Side-chain swaps in an antibody Fv modelled against a DUF2158 domain

The target was the DUF2158 domain-containing protein from Paracoccaceae: MKVELGSVVYLKSGGPLMTVEELGEHADARCAWFVDLAVQREWFALAALQPQDPPKAGVASPAKKVVK

The starting Fv, numbered sequentially along each chain, was: VH: QVQLPESGPRLVKPSETLSLTCSVSGESISSGFSSLTWIRQHPGKGLEWIGNILSSGTTNYSPSLKTRLTISIDTSKNQFYLRLNSATAADTAVYYCARNQWDLDYEEWELIQMVVWGQGTTVTVSS VL: DIVMTQSPLSLPVTPGEPASISCRSSQSLQSSNGITFLDWYLQKPGQSPQLLIYLVSNRASGVPDRFSGSGSGTYFTLKISRVEAEDVGVYYCMQLLGRQATFGQGTKVEIK

Predicted structure:
């Protein structure tokens, strides 16, 4: 899966969803997220990130459903 | 398939500016890249890294060329550029552009480096 | 500048035999994250360079497993377990530890 500008990712250890704002030349990316109303930005190694699986083209993600 | 044709004048007079264009096809550079790079190769010699431009717009230049070198980008045209001022015969070379992008294989937990080079364009600096 | 020194500069080989190329850097190529930014490229006759090995030991897509890379710190090796005629060309190591890359001088591999 390709990491691009605008990709939604999170740390493999957990934590908030983040948006990729910049790709780095040393196998890293700068990501942004919120803590309350304040935007946070940091560089992360790509190996520490996991992308959220976005819907494929032509297949919309279903509305969040609570199914038990 | 991503391709990076280089273009520009093949003959440059001494003291003039050497200007080249790298046109990226098959993939948009506005979707991101890790670096866009210029490399040259003098006749019968090895590869010489010239400089790059990062997605932030930051440029990095070889110290030996830094005072004469400008690398720039136009994402709307899917192109990036090399300008080398005050050309001399020592600037005669084949010029390559290259695109680097890092990715991750989540099943194998391995970094993937994707590098594509252009075919090269020969520039001669001569009276 | 980080200076990259290759040995040998010329390597005549017999098809089917192994080949080994070394690359030495003037300083360690290991980053603070433990990643070592050392790549190998092959330029076949009349072609643009192509990536063979990245981060010391990872084969690029489509590269046969007869190519392997190893090393750490300041000393690195590219090995071809059994040379084939298509493997002729000039091999370059390259470092990208900081903001400026440098190539080695190149090693010309040719059939003797």

Every structure and binding outcome described here was predicted by computation, not measured.

The first design combined VH S31D, F33V and L111F. Ser31 had made a backbone hydrogen bond with target Leu5, Phe33 had grazed target Leu23, and Leu111 had packed against target Ala27. The predicted outcome was a loss against the starting Fv, which remained the incumbent, or best design so far. No reliable binding arrangement emerged, leaving the cause unknown.

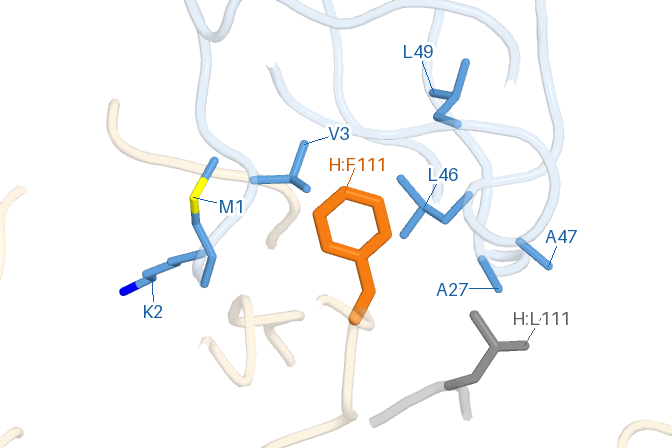
VH L111F near target Ala27, Leu46 and Ala47, overlaid on the earlier pose, with the old side chain gray, the new one orange and target residues blue. Each close-up shows one of several predicted models, with close polar atoms joined by dashes; some don't hold up in repeat predictions, and the text doesn't count them.

VH F33G, S34A and L111G came next, Ser34 having hydrogen-bonded to the backbone of target Gly24. In simulations, this variant bound far less favorably than the incumbent. Its placement was uncertain, but removing two hydrophobic side chains and a hydroxyl may have stripped away too much support.

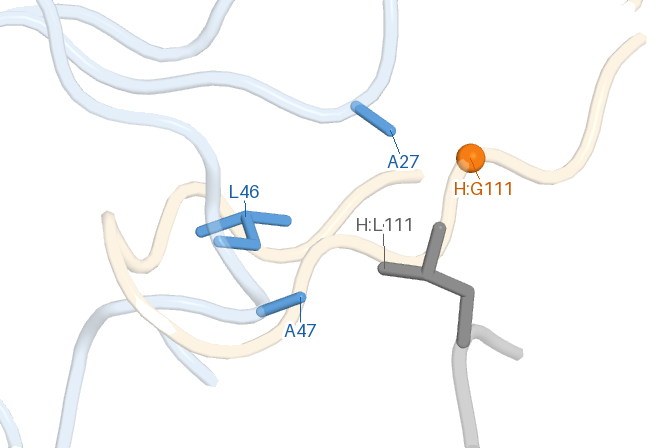
VH L111G near target Ala27, Leu46 and Ala47, overlaid on the earlier pose.

VH L54F and VL L96V replaced a leucine lying against target Glu25 and another whose backbone bonded to target His26. The computed verdict was detrimental. Without a dependable model of the complex, neither swap could be singled out.

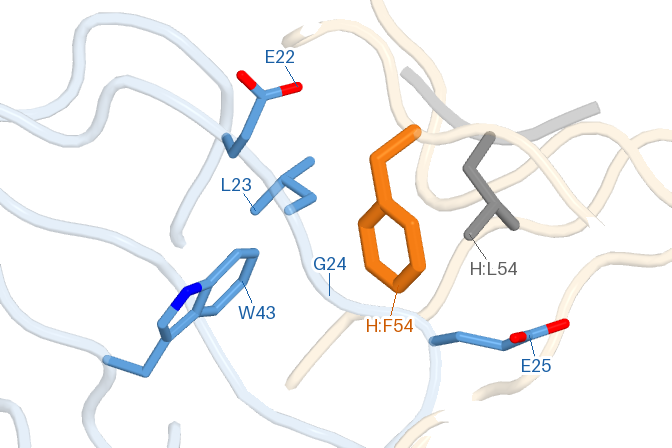
VH L54F beside target residues Glu22 to Glu25.

VH S31Y and S34D revisited the serines bonded to target Leu5 and Gly24. Predicted affinity was greatly reduced. The docking was again unresolved, although Asp34 could have been repelled by nearby target Glu25.

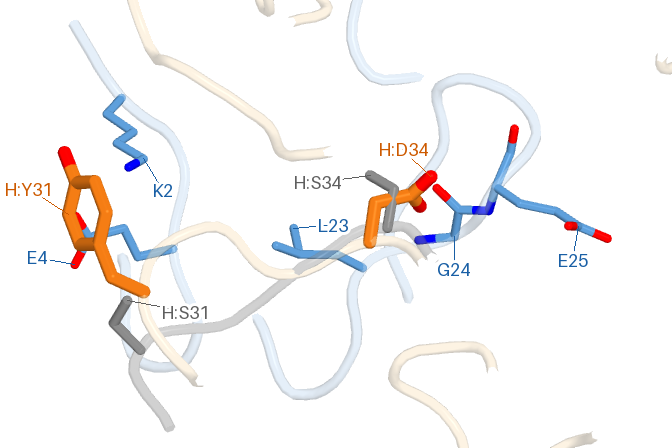
VH S31Y and S34D near target Glu4, Gly24 and Glu25, overlaid on the earlier pose.

VH W102I accompanied VL L96T and A101K. Trp102 had covered target Glu25 and Ala27 and bonded to the Glu25 backbone, Leu96 had bonded to target His26, and Ala101 had lacked a steady contact. Modelled affinity rose, and this design became the incumbent. Ile102 still packed on Ala27, Thr96 kept the backbone bond, and Lys101 formed a salt bridge with Glu25. Supplying that acid with a positive partner plausibly helped, though no swap was tested alone. Meanwhile, VH Asp103 replaced VH Glu27 as the salt-bridge partner of target Lys2.

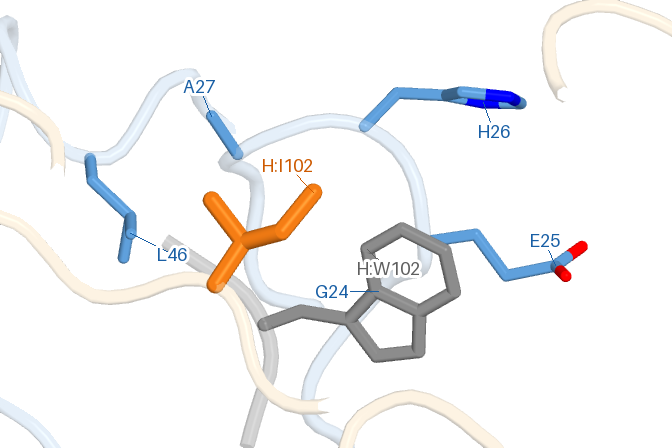
VH W102I beside target Glu25, His26 and Ala27.

The next design paired VH L104F with VL L97F. Leu104 had rested on target Leu46 and Ala47, and the Leu97 backbone had bonded to target His26. Binding was expected to be weaker than the incumbent's. Both phenylalanines preserved those contacts, but the Asp103 salt bridge and a bond from VL Asn33 to the His26 backbone disappeared, suggesting indirect disruption.

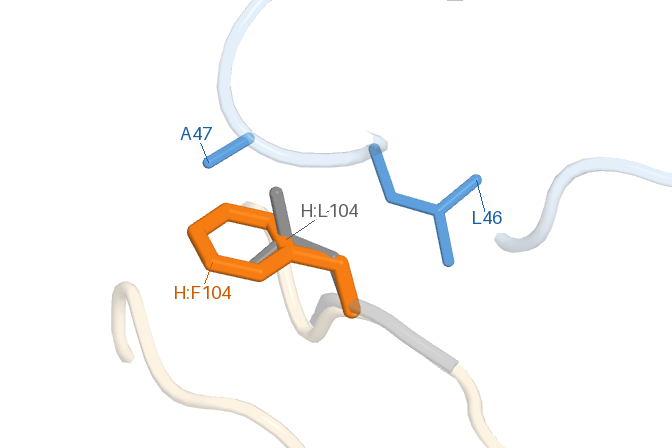
VH L104F beside target Leu46 and Ala47, with the old binder overlaid on the new pose.

VH G32R, S55T and L104D altered a glycine skimming target Leu5 and Leu23, a serine bonded to the Leu23 backbone, and the leucine on target Leu46 and Ala47. The predicted result was a large loss. The binder shifted, Thr55 lost steady contact, and Arg32 approached the like charge of target Lys2. Asp104 left the hydrophobic patch and bonded to Lys2 through its backbone. Charge repulsion and lost nonpolar packing probably both contributed.

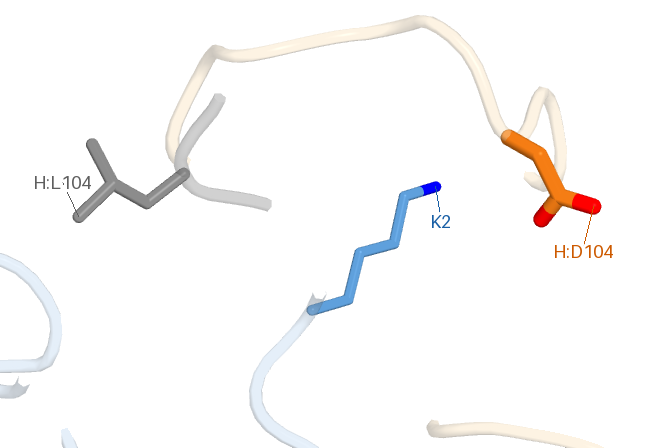
VH L104D beside target Lys2, with the old binder overlaid on the new pose.

VH S56Y was combined with VL N33Q and I35Y. Ser56 had hydrogen-bonded to target Glu22 and Asn33 to the backbone of target His26, while Ile35 had brushed His26 and Ala27. The simulated complex was less favorable than the incumbent's. Tyr56, Gln33 and Tyr35 packed against target Glu22, Ala45 and Ala27, respectively. This packing apparently failed to repay the loss of the hydrogen bonds and the Asp103 salt bridge.

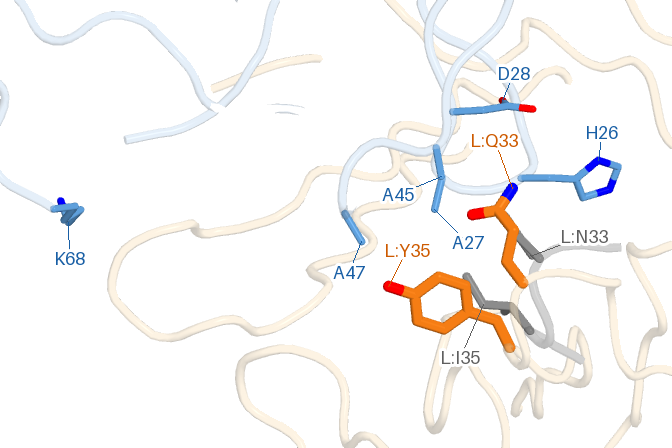
VL N33Q and I35Y near target His26, Ala27 and Ala45.

VH N60Y and VL T96V changed an asparagine at the fringe of target Glu25 and the threonine bonded to target His26. The swaps were computed to be detrimental. Tyr60 remained marginal and Val96 retained the backbone bond, so the contacts did not explain the result.

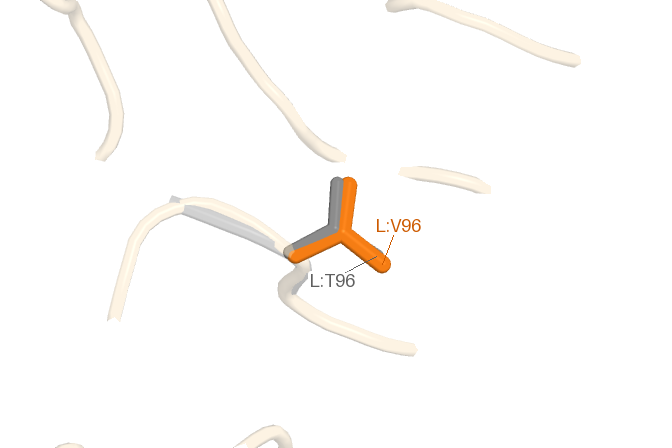
VL T96V, with no target residue close enough to be drawn.

VH L54N, Y106W and W109L were tested together. Leu54 had lain against target Glu25, and Trp109 against target Lys12 and Ala47. Tyr106 had packed on target Val3 and Pro51 and bonded to the Leu46 backbone. Predicted affinity was reduced. Trp106 spread across target Met1, Val3 and Leu49 to Pro51 but lost the hydrogen bond, while Asn54 and Leu109 made only glancing contact. The Asp103 salt bridge also broke. The broader ring evidently did not offset these losses.

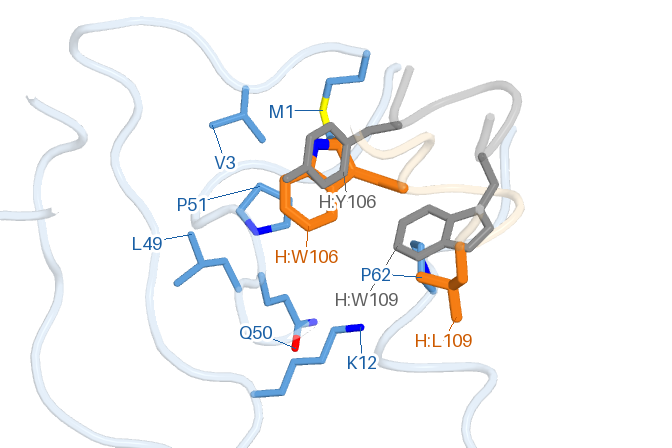
VH Y106W and W109L near target Val3, Lys12 and Pro51.

VH N100R and L104F were joined by VL S31Y. Neither Asn100 nor Ser31 had held a steady contact, whereas Leu104 had packed on target Leu46 and Ala47. Modelled affinity was raised, making this the incumbent. Arg100 came just within reach of target Glu25, Tyr31 packed against target His26, and Phe104 kept the leucine's partners. VH Ser31 and Gly32 gained bonds to target Glu4, and VH Phe33 settled on target Leu23, although VH Ser34 and Leu54 lost their contacts. Because L104F had also appeared in a losing design, the added positive charge and aromatic contact at His26 were likelier explanations.

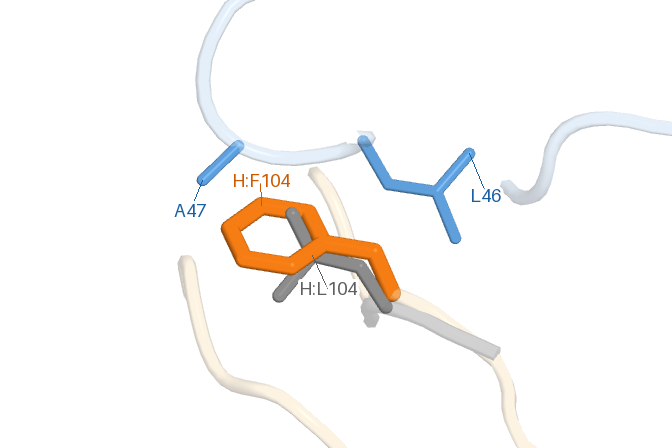
VH L104F beside target Leu46 and Ala47.

VH S31M, G32D and D105P replaced the serine and glycine now bonded to target Glu4, plus an aspartate grazing target Met1. Binding was expected to be much weaker. The Fv moved, with Met31 contacting target Leu5, Asp32 forming a salt bridge to target Lys2, and Pro105 making no steady contact. The Glu4 bonds vanished, as did VH Phe33 packing along target Leu23 to Glu25. Since both arginine and aspartate at VH 32 accompanied shifts and large losses, this position may have needed glycine's small size or flexibility.

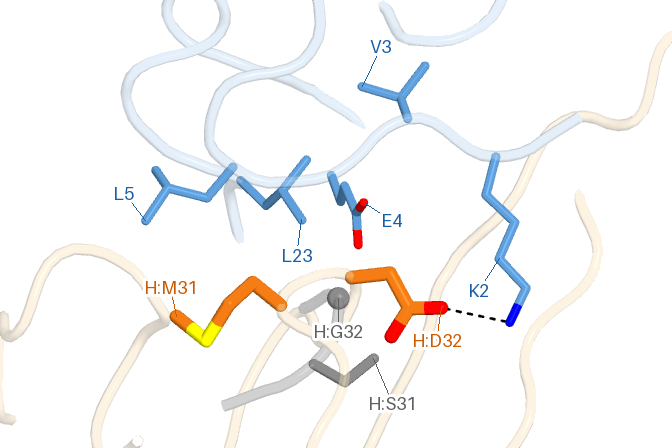
VH S31M and G32D near target Lys2, Glu4 and Leu5.

VH D103Y and VL I35L exchanged the aspartate salt-bridged to target Lys2 and the isoleucine brushing target His26 and Ala27. The predicted outcome was a gain, and both swaps passed into the new incumbent. Tyr103 packed on Lys2 while VH Glu27 resumed its salt bridge, and Leu35 stayed peripheral. VH Arg100 gained a bond to the backbone of target Glu25, and VL Tyr31 to target Asp28. Lys2 may have been better served by a ring against its hydrocarbon stem and a separate acid at its tip.

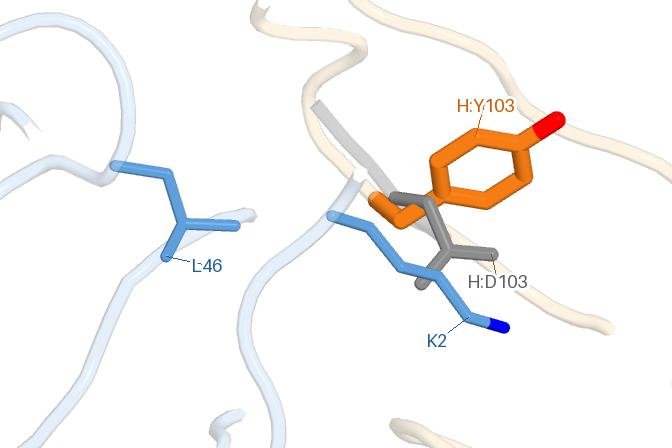
VH D103Y near target Lys2 and Leu46.

VH L111W and VL F37L changed residues packed against target Ala27 and His26, respectively. In simulations, this design bound far less favorably than the incumbent. Trp111 extended to target Leu46 and Ala47 and Leu37 still touched His26, but VH Ser31 lost its bond to target Glu4. Crowding by tryptophan or loss of the ring beside His26 might have been responsible, although the contacts did not account for so large a drop.

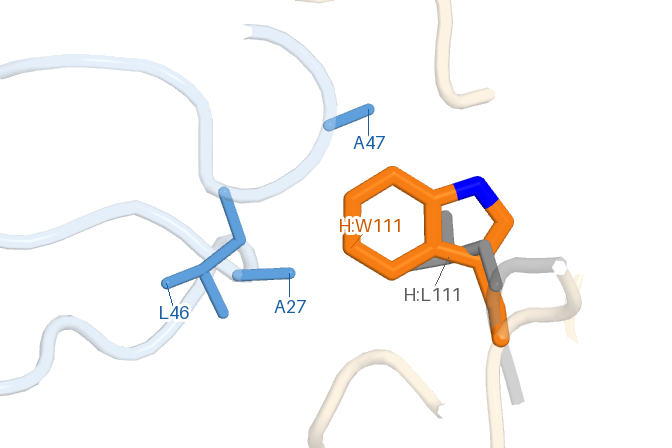
VH L111W beside target Ala27, Leu46 and Ala47.

VH E27Y, Y106R and W109F altered the acid paired with target Lys2, the tyrosine spanning target Met1, Val3, Leu46, Leu49 and Pro51, and the tryptophan on target Lys12. The computed verdict was strongly detrimental. Tyr27 held no steady contact, and Phe109 scarcely reached Lys12. Arg106 bonded to target Gln50 and the Leu49 backbone but sat near positively charged Lys12. Repulsion probably compounded the lost salt bridge and aromatic packing.

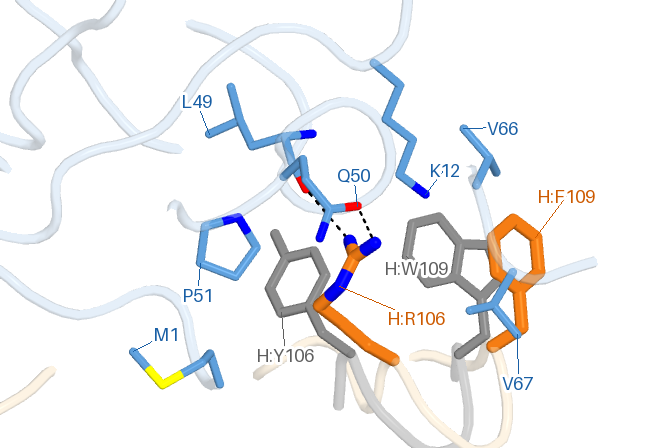
VH Y106R and W109F near target Lys12, Leu49, Gln50 and Pro51.

VH Y106I and VL L97N replaced the same tyrosine and the leucine whose backbone bonded to target His26. Predicted affinity was sharply reduced. Asn97 kept that bond, but Ile106 retained only packing on target Pro51, and VL Tyr31 lost its bond to target Asp28. Isoleucine probably lacked the reach and hydroxyl that let tyrosine span this site.

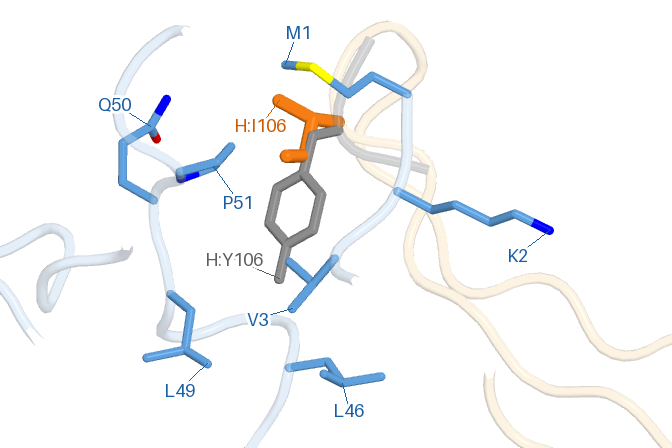
VH Y106I near target Val3, Leu46, Leu49 and Pro51.

The best design carried VH N100R, W102I, D103Y and L104F with VL S31Y, I35L, L96T and A101K. It was predicted to bind far better than the starting Fv, with a confidently modelled interface.

Its sequence was: VH: QVQLPESGPRLVKPSETLSLTCSVSGESISSGFSSLTWIRQHPGKGLEWIGNILSSGTTNYSPSLKTRLTISIDTSKNQFYLRLNSATAADTAVYYCARRQIYFDYEEWELIQMVVWGQGTTVTVSS VL: DIVMTQSPLSLPVTPGEPASISCRSSQSLQYSNGLTFLDWYLQKPGQSPQLLIYLVSNRASGVPDRFSGSGSGTYFTLKISRVEAEDVGVYYCMQTLGRQKTFGQGTKVEIK

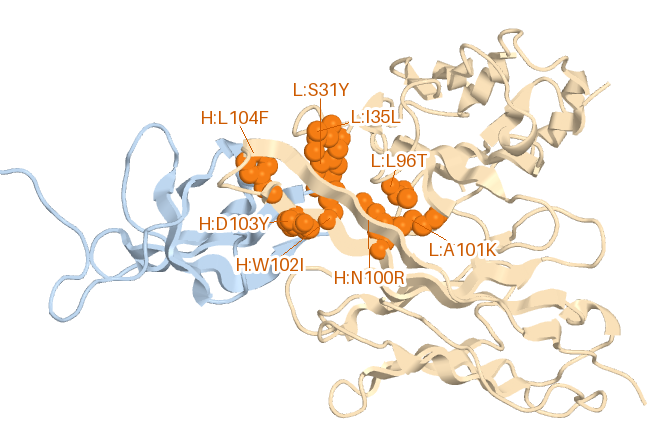
The final complex, with the target pale blue, the binder pale orange and side chains differing from the start as orange spheres.

Although swaps were always tested in groups, the predictions favored a recognizable pattern. Target Glu25 suited basic partners at VL 101 and VH 100. His26 suited aromatic packing from VL Tyr31 and Phe37, with backbone-mediated bonds involving VL Asn33 and Leu97. Target Lys2 was best met by an acid at VH 27 and a ring at VH 103, and Glu4 by small VH Ser31 and Gly32. Nonpolar VH Phe33, Ile102, Phe104 and Leu111 covered target Leu23, Ala27, Leu46 and Ala47. Tyrosine at VH 106 supplied both packing and hydrogen bonding, with tryptophan at VH 109 against target Lys12.

The predictions disfavored designs that put positive charge near target Lys2 or Lys12, placed an acid at VH 104, enlarged VH 31 or 32, or replaced VH Tyr106 or Leu111. Added bulk that merely touched more of the target was no assurance of tighter predicted binding.